# Mutation by mutation: a helical minibinder on a baseplate J-like protein

The target is a baseplate protein J-like domain-containing protein from the Terrabacteria group. The binder is an 86-residue minibinder. All structures here are modelled, and binding effects are judged in silico from a model's view of the interface, not measured. Whether any of these designs really binds is unknown.

Target sequence: MPTTNTRNLTLTTVGANTTIEVTYNAVFSVFERHLAGLGLVFQEQIAVIGIDPPGSVTGTVVANFATQVLPVTDGVAPQVIARTRSITVARASLQEDPALGDNDEIRCRIRIASVGIPPAVTADAFTDEEILVG

Starting binder, the first parent sequence: NYNYEEMSMAELREALEEIVEEAYSWIRRARRRGMSAENREEMEYLERFLEGVAARGRATEDLKKLQWYVKILDVLLNEIKEVALQ

Predicted starting complex, target first:
Amino acid sequence: MPTTNTRNLTLTTVGANTTIEVTYNAVFSVFERHLAGLGLVFQEQIAVIGIDPPGSVTGTVVANFATQVLPVTDGVAPQVIARTRSITVARASLQEDPALGDNDEIRCRIRIASVGIPPAVTADAFTDEEILVG
Amino acid sequence: NYNYEEMSMAELREALEEIVEEAYSWIRRARRRGMSAENREEMEYLERFLEGVAARGRATEDLKKLQWYVKILDVLLNEIKEVALQ
């Protein structure tokens, strides 16, 4: 199963817009690299999660990064692919529920999936939480 | 195996079912013996992969697609064995 490490989230708000930057390493074992050599494609899936509805046990997806193909190649050792992703969204879209009177917590969920063959999706990996102030 | 490109549809379908049967045998044996939490998560991932590729292989009438699926299943079987033996 592909893995991730060194996951980081940065939120930068300027006026009405918030820029969400995610960095991490995607790690592919020799097994996943061999599958890529056979033509299997892997893609990253990143969702922005807001932790806010009362009674929810999990957060709500408030935005998504565009899906991108990961450049996995065949080889004899694990492959590490450094990722930097950034999107800018309306700050209000990160707080679509009525204000709860608290600072909202935001994190990103990272998944790596195969394409075309029923997506073998990794377990959820999360960035640290960041507070969306104001 | 190395000669999948020379096999008929019928031979490839037989190979598919043999690989899948062996893979499930390894999965069941590993689960009966017990696995670490990390290996259980890996094996669940591999099992979903196995099920998806096998379903597509059984459904296709395209020789080249079936060849591709059987090659993937062979690589997947080897990884299932490796996880089962950890």
């Amino acid at each position: 199963m592909p893995t991730t490490n060194t996951r980081n989230l940065t939120l930068t708000t300027v006026g009405a817009n918030t820029t969400i930057e995610v960095t991490y390493n995607a790690v592919f074992s020799v097994f996943e690299r061999h599958l890529a050599g056979l033509g299997l494609v892997f893609q990253e899936q990143i969702a922005v999660i807001g932790i806010d509805p009362p009674g929810s046990v999990t957060g709500t997806v408030v935005a998504n990064f565009a899906t991108q193909v990961l450049p996995v190649t065949d080889g004899v050792a694990p492959q590490v692919i450094a990722r930097t992703r950034s999107i800018t969204v309306a700050r209000a879209s990160l707080q679509e529920d009525p204000a709860l009177g608290d600072n909202d917590e935001i994190r990103c969920r990272i998944r790596i999936a195969s394409v075309g063959i029923p997506p073998a999706v990794t377990a959820d990996a999360f960035t640290d939480e960041e507070i969306l102030v104001g | 195996n190395y000669n999948y490109e020379e096999m008929s549809m019928a031979e490839l379908r037989e190979a598919l079912e043999e690989i899948v049967e062996e893979a499930y045998s390894w999965i069941r044996r590993a689960r009966r013996r017990g696995m670490s939490a990390e290996n259980r998560e890996e094996m669940e991932y591999l099992e979903r992969f196995l099920e998806g590729v096998a379903a597509r292989g059984r459904a296709t009438e395209d020789l080249k697609k079936l060849q591709w699926y059987v090659k993937i299943l062979d690589v997947l079987l080897n990884e299932i064995k490796e996880v089962a033996l950890q």

## The site

The target offers a largely greasy surface. Its helical residues F31, L35 and L38 form one part, with E32 and H34 alongside. The loop residues M1 and P2 lie at one edge, the loop G116, I117 and P118 at another, and V121 sits on a strand.

The binder meets this surface with helices 2 and 3. On helix 2, E41, E42 and Y45 reach M1, L46 touches F31, F49 covers L35, L40, I117 and A120, and R56 hydrogen-bonds to the backbone of G116. On helix 3, W68 hydrogen-bonds to the backbone of L38, while V75, L76 and E79 all rest on F31.

In each trial, the mutations are made on the parent sequence, which is replaced only when a variant ranks higher.

## Trial 1: G to L at position 52, L to V at position 76, E to V at position 79

Together, these mutations underperform the parent sequence in silico by a wide margin, so it stays. On helix 2, G52 only grazes the target's I117 and P118, whereas L52 presses against P118. On helix 3, V76 and V79 still touch F31. Elsewhere, E41 and E42 lose M1. The bulk added at position 52 may disturb the fit, but the three changes cannot be separated.

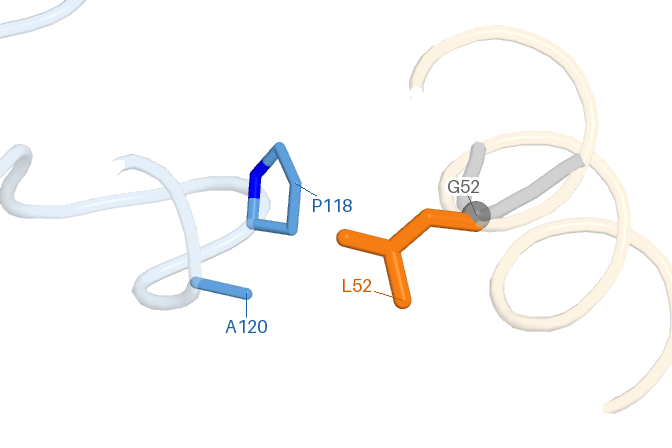
G to L at position 52, near target residues P118 and A120 (old side chain gray, new one orange, target blue). Each close-up shows one of several predicted models, with close polar atoms joined by dashes; the text follows the consensus of the predictions, so the two can differ.

## Trial 2: R to K at position 56

This variant ranks level with the parent sequence, which is kept. R56, on helix 2, hydrogen-bonds to the backbone of G116 and lies on I117 and P118. K56 keeps the positive charge but touches only P118. The lost contacts seem to matter little to the prediction, perhaps because the charge is preserved.

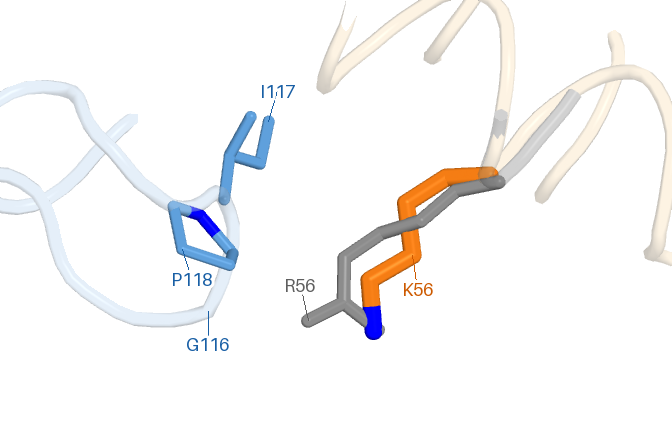
R to K at position 56, with target residues G116, I117 and P118.

## Trial 3: Y to F at position 45, F to L at position 49, I to M at position 72

The modelled interaction gets weaker, and the parent sequence stands. On helix 2, F45 keeps M1, P2 and V121 but loses A120, while L49 gives up L35, L40, I117 and A120 for V121 alone. On helix 3, M72 settles on I117, which I72 merely brushes. Phenylalanine lacks tyrosine's polar hydroxyl, which may contribute, though no single mutation can be blamed.

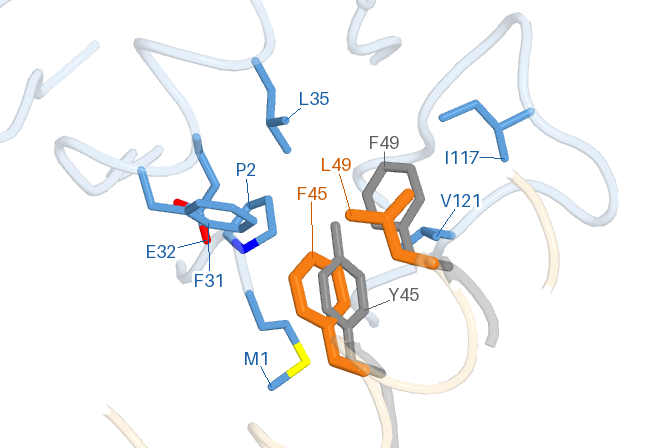
Y to F at position 45 and F to L at position 49, with target residues including M1, L35, I117 and V121.

## Trial 4: A to S at position 23

No real change is predicted, and the parent sequence remains. Position 23 is on helix 1, and neither alanine nor serine makes a steady contact with the target. A small polar group placed away from the interface would be expected to have little effect.

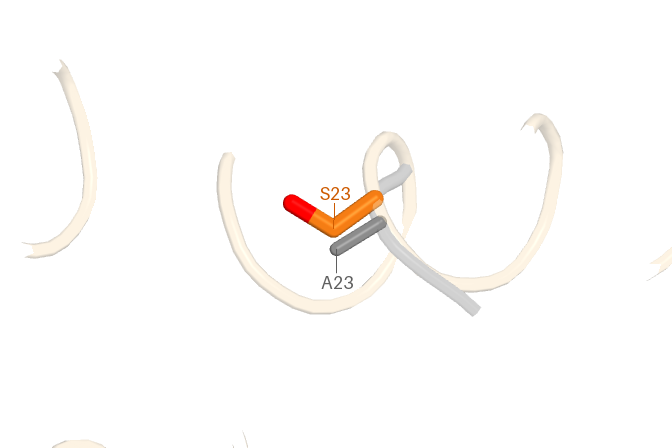
A to S at position 23, where no target residue is close enough to be drawn.

## Trial 5: L to I at position 76

The prediction barely moves, so the parent sequence is retained. On helix 3, I76 rests on F31 just as L76 does. The two side chains are similar in size and greasiness, which probably explains the tie. Around them, R48 gains P119 and Y69 loses I117.

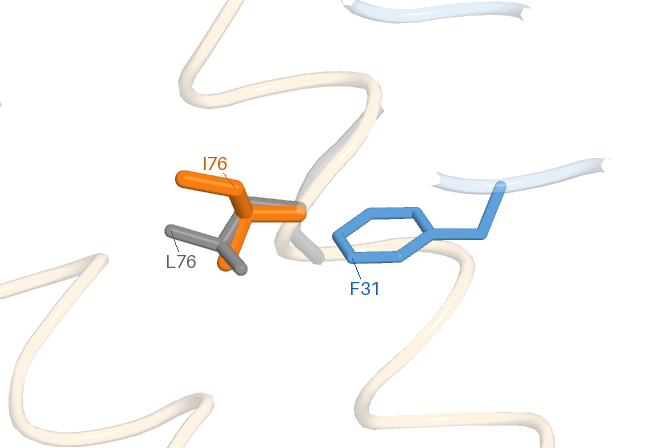
L to I at position 76, beside target residue F31.

## Trial 6: F to M at position 49, R to A at position 56, L to T at position 76

This combination outperforms the parent sequence in silico and becomes the new one. M49 swaps F49's broad contacts for V121, A56 touches nothing steadily, and T76 still meets F31. Y45 also loses A120, and R48 its hydrogen bond to the backbone of V121. The contact list shrinks while the ranking rises, so contacts alone do not explain the gain, and no one mutation can claim it.

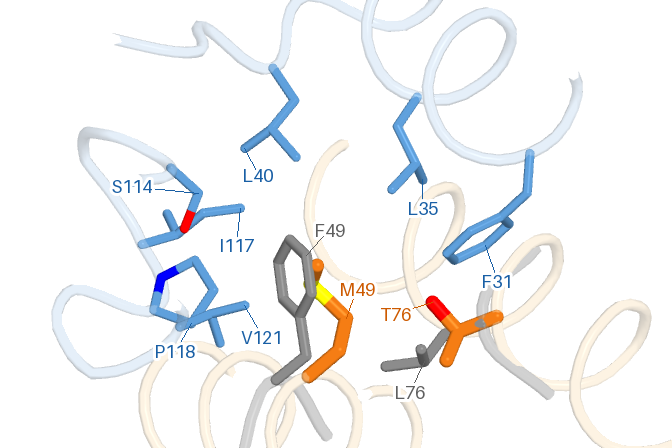
F to M at position 49 and L to T at position 76, with target residues including F31, L35, L40 and V121.

## Trial 7: E to D at position 42, K to R at position 71, E to R at position 79

The trio ranks about even with the parent sequence, which is kept. On helix 2, E42 touches M1, hydrogen-bonds to its backbone and sits near the like-charged E32; the shorter D42 has no steady contact. On helix 3, R71 stays on L38 and R79 on F31, even though the charge at position 79 is reversed. Both long, charged side chains at position 79 can apparently lie along F31.

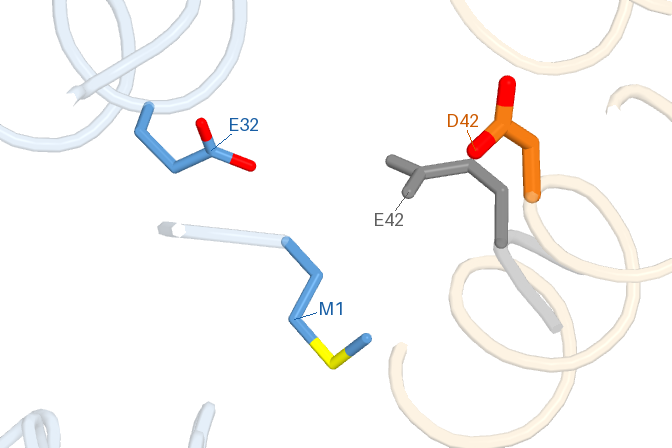
E to D at position 42, near target residues M1 and E32.

## Trial 8: E to N at position 79

Here the mutation is predicted to impair binding, and the parent sequence holds. N79 still touches F31 from helix 3, but E42 loses its hydrogen bond to the backbone of M1, and Y45 loses P2. Asparagine is shorter than glutamate and uncharged, which may make it a poorer partner here.

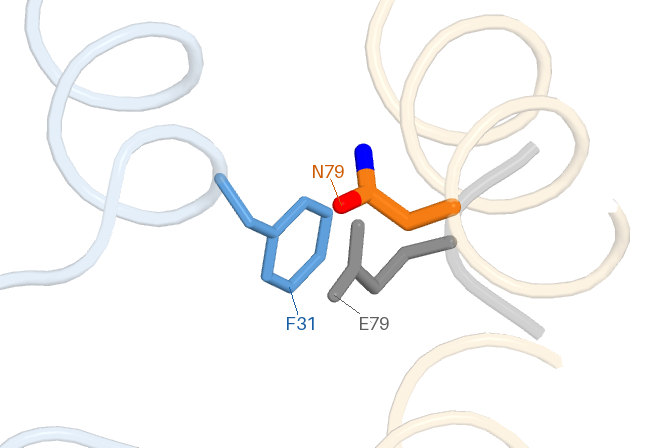
E to N at position 79, beside target residue F31.

## Trial 9: Y to R at position 45, A to H at position 56, Y to V at position 69

The set ranks lower than the parent sequence, which carries on. R45 keeps M1 but loses P2 and V121. H56 just grazes G116 and I117, and V69, on helix 3, no longer reaches I117. Replacing an aromatic side chain with a charged one probably suits this greasy patch poorly, but the other two mutations may share the cost.

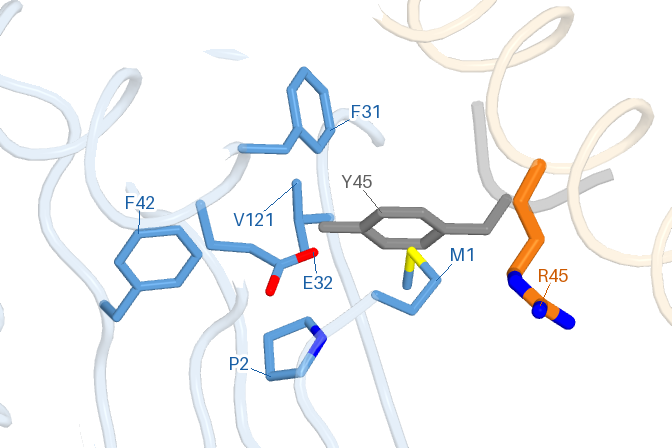
Y to R at position 45, with target residues including M1, P2, F31 and V121.

## Trial 10: E to W at position 42, R to W at position 48, V to I at position 53

In silico, this variant matches the parent sequence, which is therefore kept. All three positions are on helix 2. W42 leaves M1 for S29 and F31, W48 covers P119, A120 and V121, and I53 trades packing on I117 for a backbone-to-backbone hydrogen bond with P118. E41 loses M1 and Y45 loses P2. The new aromatic contacts may simply offset those losses.

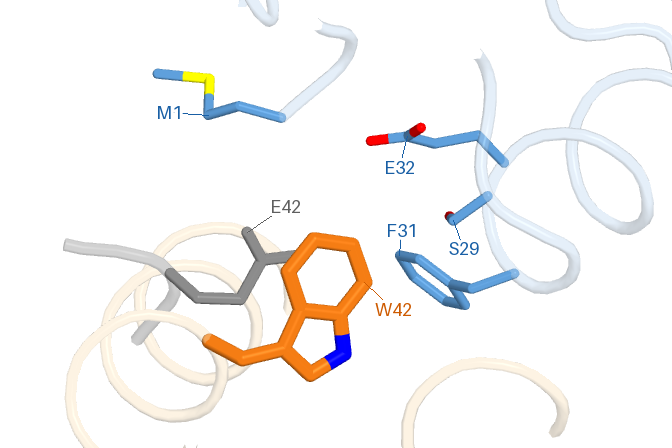
E to W at position 42, with target residues M1, S29, F31 and E32.

## Trial 11: E to D at position 41, Y to I at position 45, E to Y at position 79

The modelled interaction weakens, leaving the parent sequence in place. D41 loses its steady contact with M1, and I45 keeps M1 but not P2 or V121. Y79 lies on V30 and F31, yet this added contact brings no overall benefit. Isoleucine has neither tyrosine's ring nor its hydroxyl, a plausible but unisolated part of the loss.

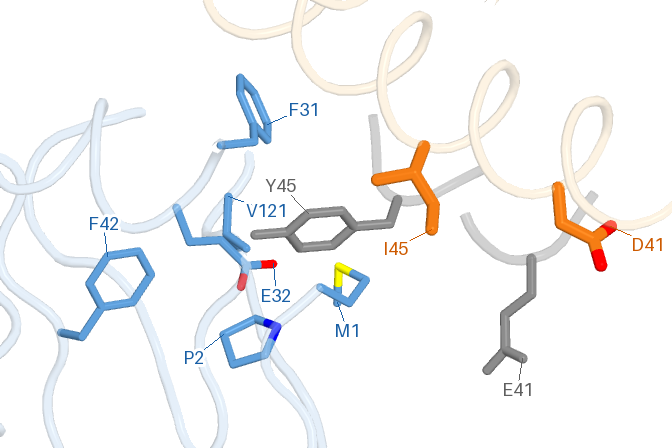
E to D at position 41 and Y to I at position 45, with target residues including M1, P2, F31 and V121.

## Trial 12: Y to L at position 45, Y to V at position 69, E to L at position 79

Predicted binding falls far below that of the parent sequence, which survives. In the parent, Y45 rests on M1, P2 and V121, Y69 on I117, and E79 on F31. The model does not place the variant reliably enough to list its new contacts, so they cannot explain the result.

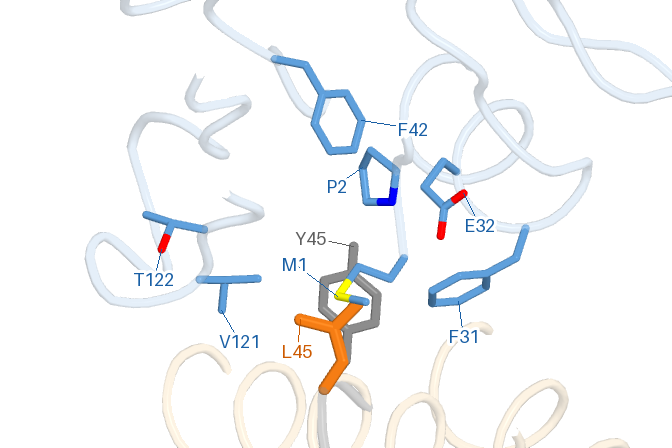
Y to L at position 45, laid onto the earlier design's pose, with target residues including M1, P2, F31 and V121.

## Trial 13: M to F at position 49, W to T at position 68, E to R at position 79

This variant underperforms the parent sequence in silico and is dropped. F49 reaches F31, L35 and V121, and R79 stays on F31. T68 only skims L38, losing W68's hydrogen bond to the L38 backbone and its contacts with L40 and I117. I72 gains L38 and I117, while Y45 loses P2 and V75 loses L35. These mixed changes do not identify a culprit.

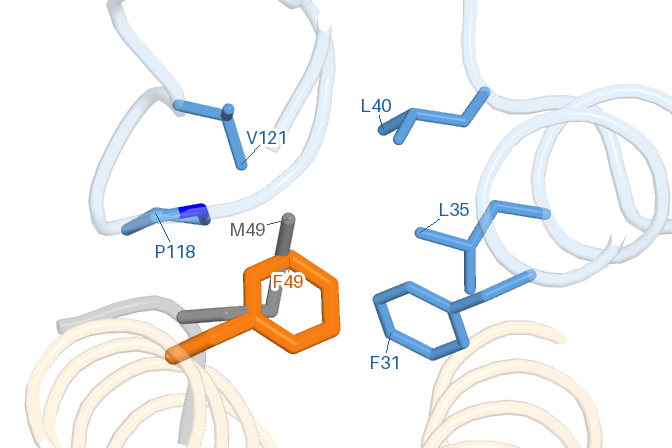
M to F at position 49, with target residues including F31, L35, L40 and V121.

## Trial 14: W to T at position 68

Made alone, this mutation is predicted to improve binding, and the variant becomes the parent sequence. T68 forfeits the same contacts as in trial 13, but its neighbours gain some: R48 on V121, M49 on L40 and I72 on L35. The smaller side chain may give them room to settle.

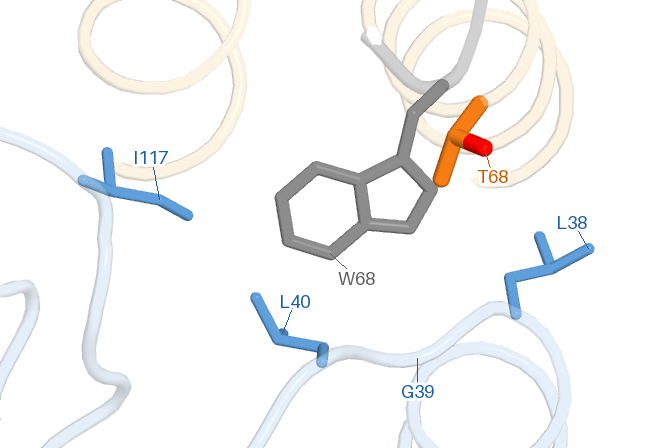
W to T at position 68, with target residues L38, G39, L40 and I117.

## Trial 15: A to S at position 23, L to A at position 46, E to N at position 79

As a group, these mutations rank below the parent sequence, which stays. S23 remains away from the target, A46 loses F31, and N79 keeps it. Y45 gains F31, but R48 loses a hydrogen bond to the backbone of T122, and I72 and V75 both lose L35. Asparagine at position 79 also ranked lower on its own, so it may contribute here.

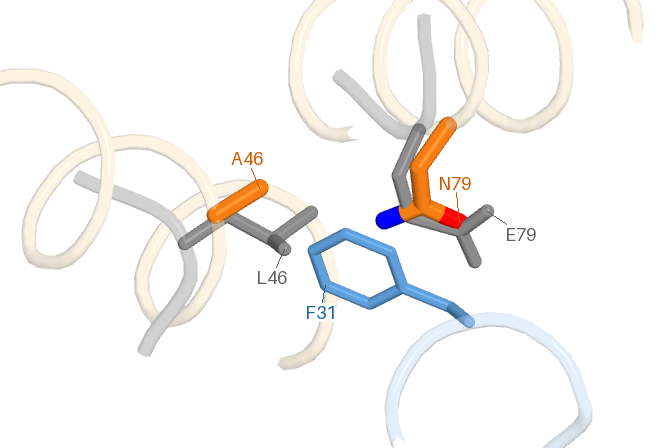
L to A at position 46 and E to N at position 79, beside target residue F31.

## Trial 16: E to D at position 41, E to N at position 42, K to I at position 71

The predicted effect is close to nil, and the parent sequence is unchanged. D41 only brushes M1, N42 keeps the hydrogen bond to its backbone, and I71 stays on L38. M49 loses L40 and V53 loses I117. Removing the negative charge near E32 may help balance these losses.

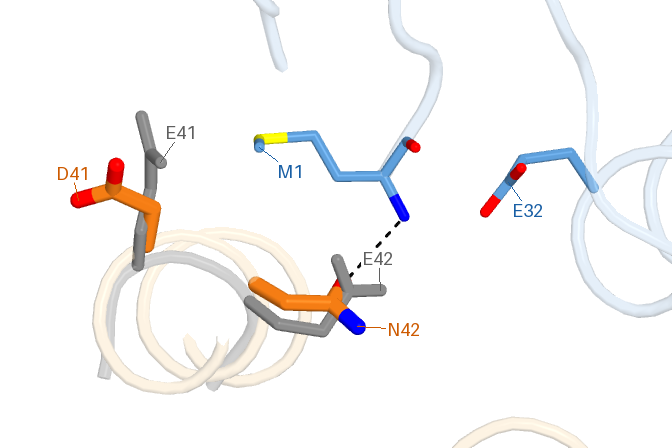
E to D at position 41 and E to N at position 42, near target residues M1 and E32.

## Trial 17: L to S at position 46, I to M at position 72, E to R at position 79

The trio ranks higher than the parent sequence and replaces it. S46 barely meets F31, but Y45 now does. M72 covers L35, L38, G39 and L40, where I72 had only the two leucines, and R79 stays on F31. Methionine's longer, greasy side chain may suit this patch, though the gain belongs to the trio as tested.

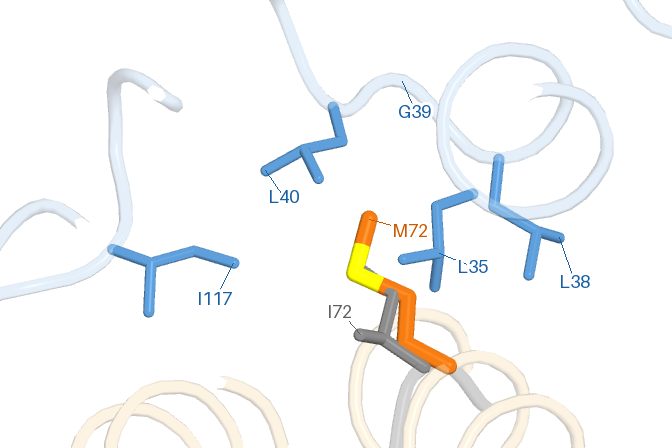
I to M at position 72, with target residues L35, L38, G39, L40 and I117.

## The final design

The variant from trial 17 is the overall best and is predicted to bind far better than the starting design. It carries S46, M49, A56, T68, M72, T76 and R79.

Final binder sequence: NYNYEEMSMAELREALEEIVEEAYSWIRRARRRGMSAENREEMEYSERMLEGVAAAGRATEDLKKLQTYVKMLDVTLNRIKEVALQ

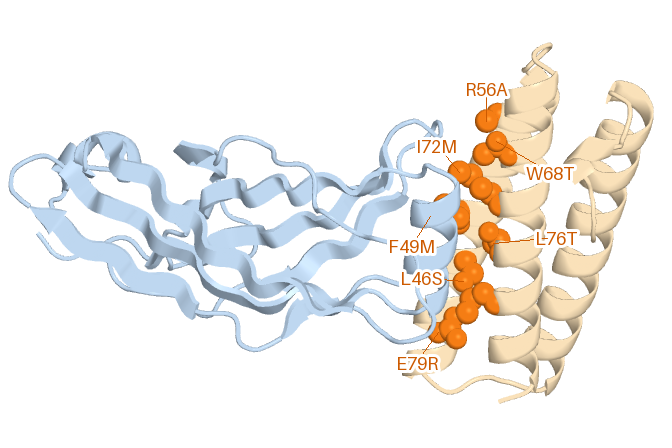
The whole final complex, target pale blue and binder pale orange, with side chains that differ from the start as orange spheres.

## What this target wants from a binder

The predictions favor keeping tyrosine at position 45, where it meets M1, P2, F31 and V121 in the final model. Phenylalanine, arginine, isoleucine and leucine all appear in variants that rank lower, though always alongside other mutations.

Facing L35, L38 and L40, they favor methionine at positions 49 and 72. Both arrive in successful combinations, but methionine at position 72 also appears in a weaker one, so its value may depend on its neighbours. V75, against F31, H34 and L35, is never mutated, so its importance is untested.

Position 79 seems to want a long, charged side chain along F31. Glutamate serves well, and arginine appears in variants that rank higher, level and lower. Asparagine is the one to avoid, since it ranks lower even alone. Valine, leucine and tyrosine appear only in losing combinations.

Bulk is not always useful. Threonine beats tryptophan at position 68 when tested alone, and leucine at position 52 belongs to a badly ranked set. Position 76 accepts isoleucine without change and threonine within a winning set. Position 42 tolerates aspartate, tryptophan and asparagine in combinations that rank level.

The broader lesson is that more contacts do not guarantee a better prediction. What the predictions favor is a tyrosine near M1, flexible greasy side chains over the leucines, and a long charged one beside F31.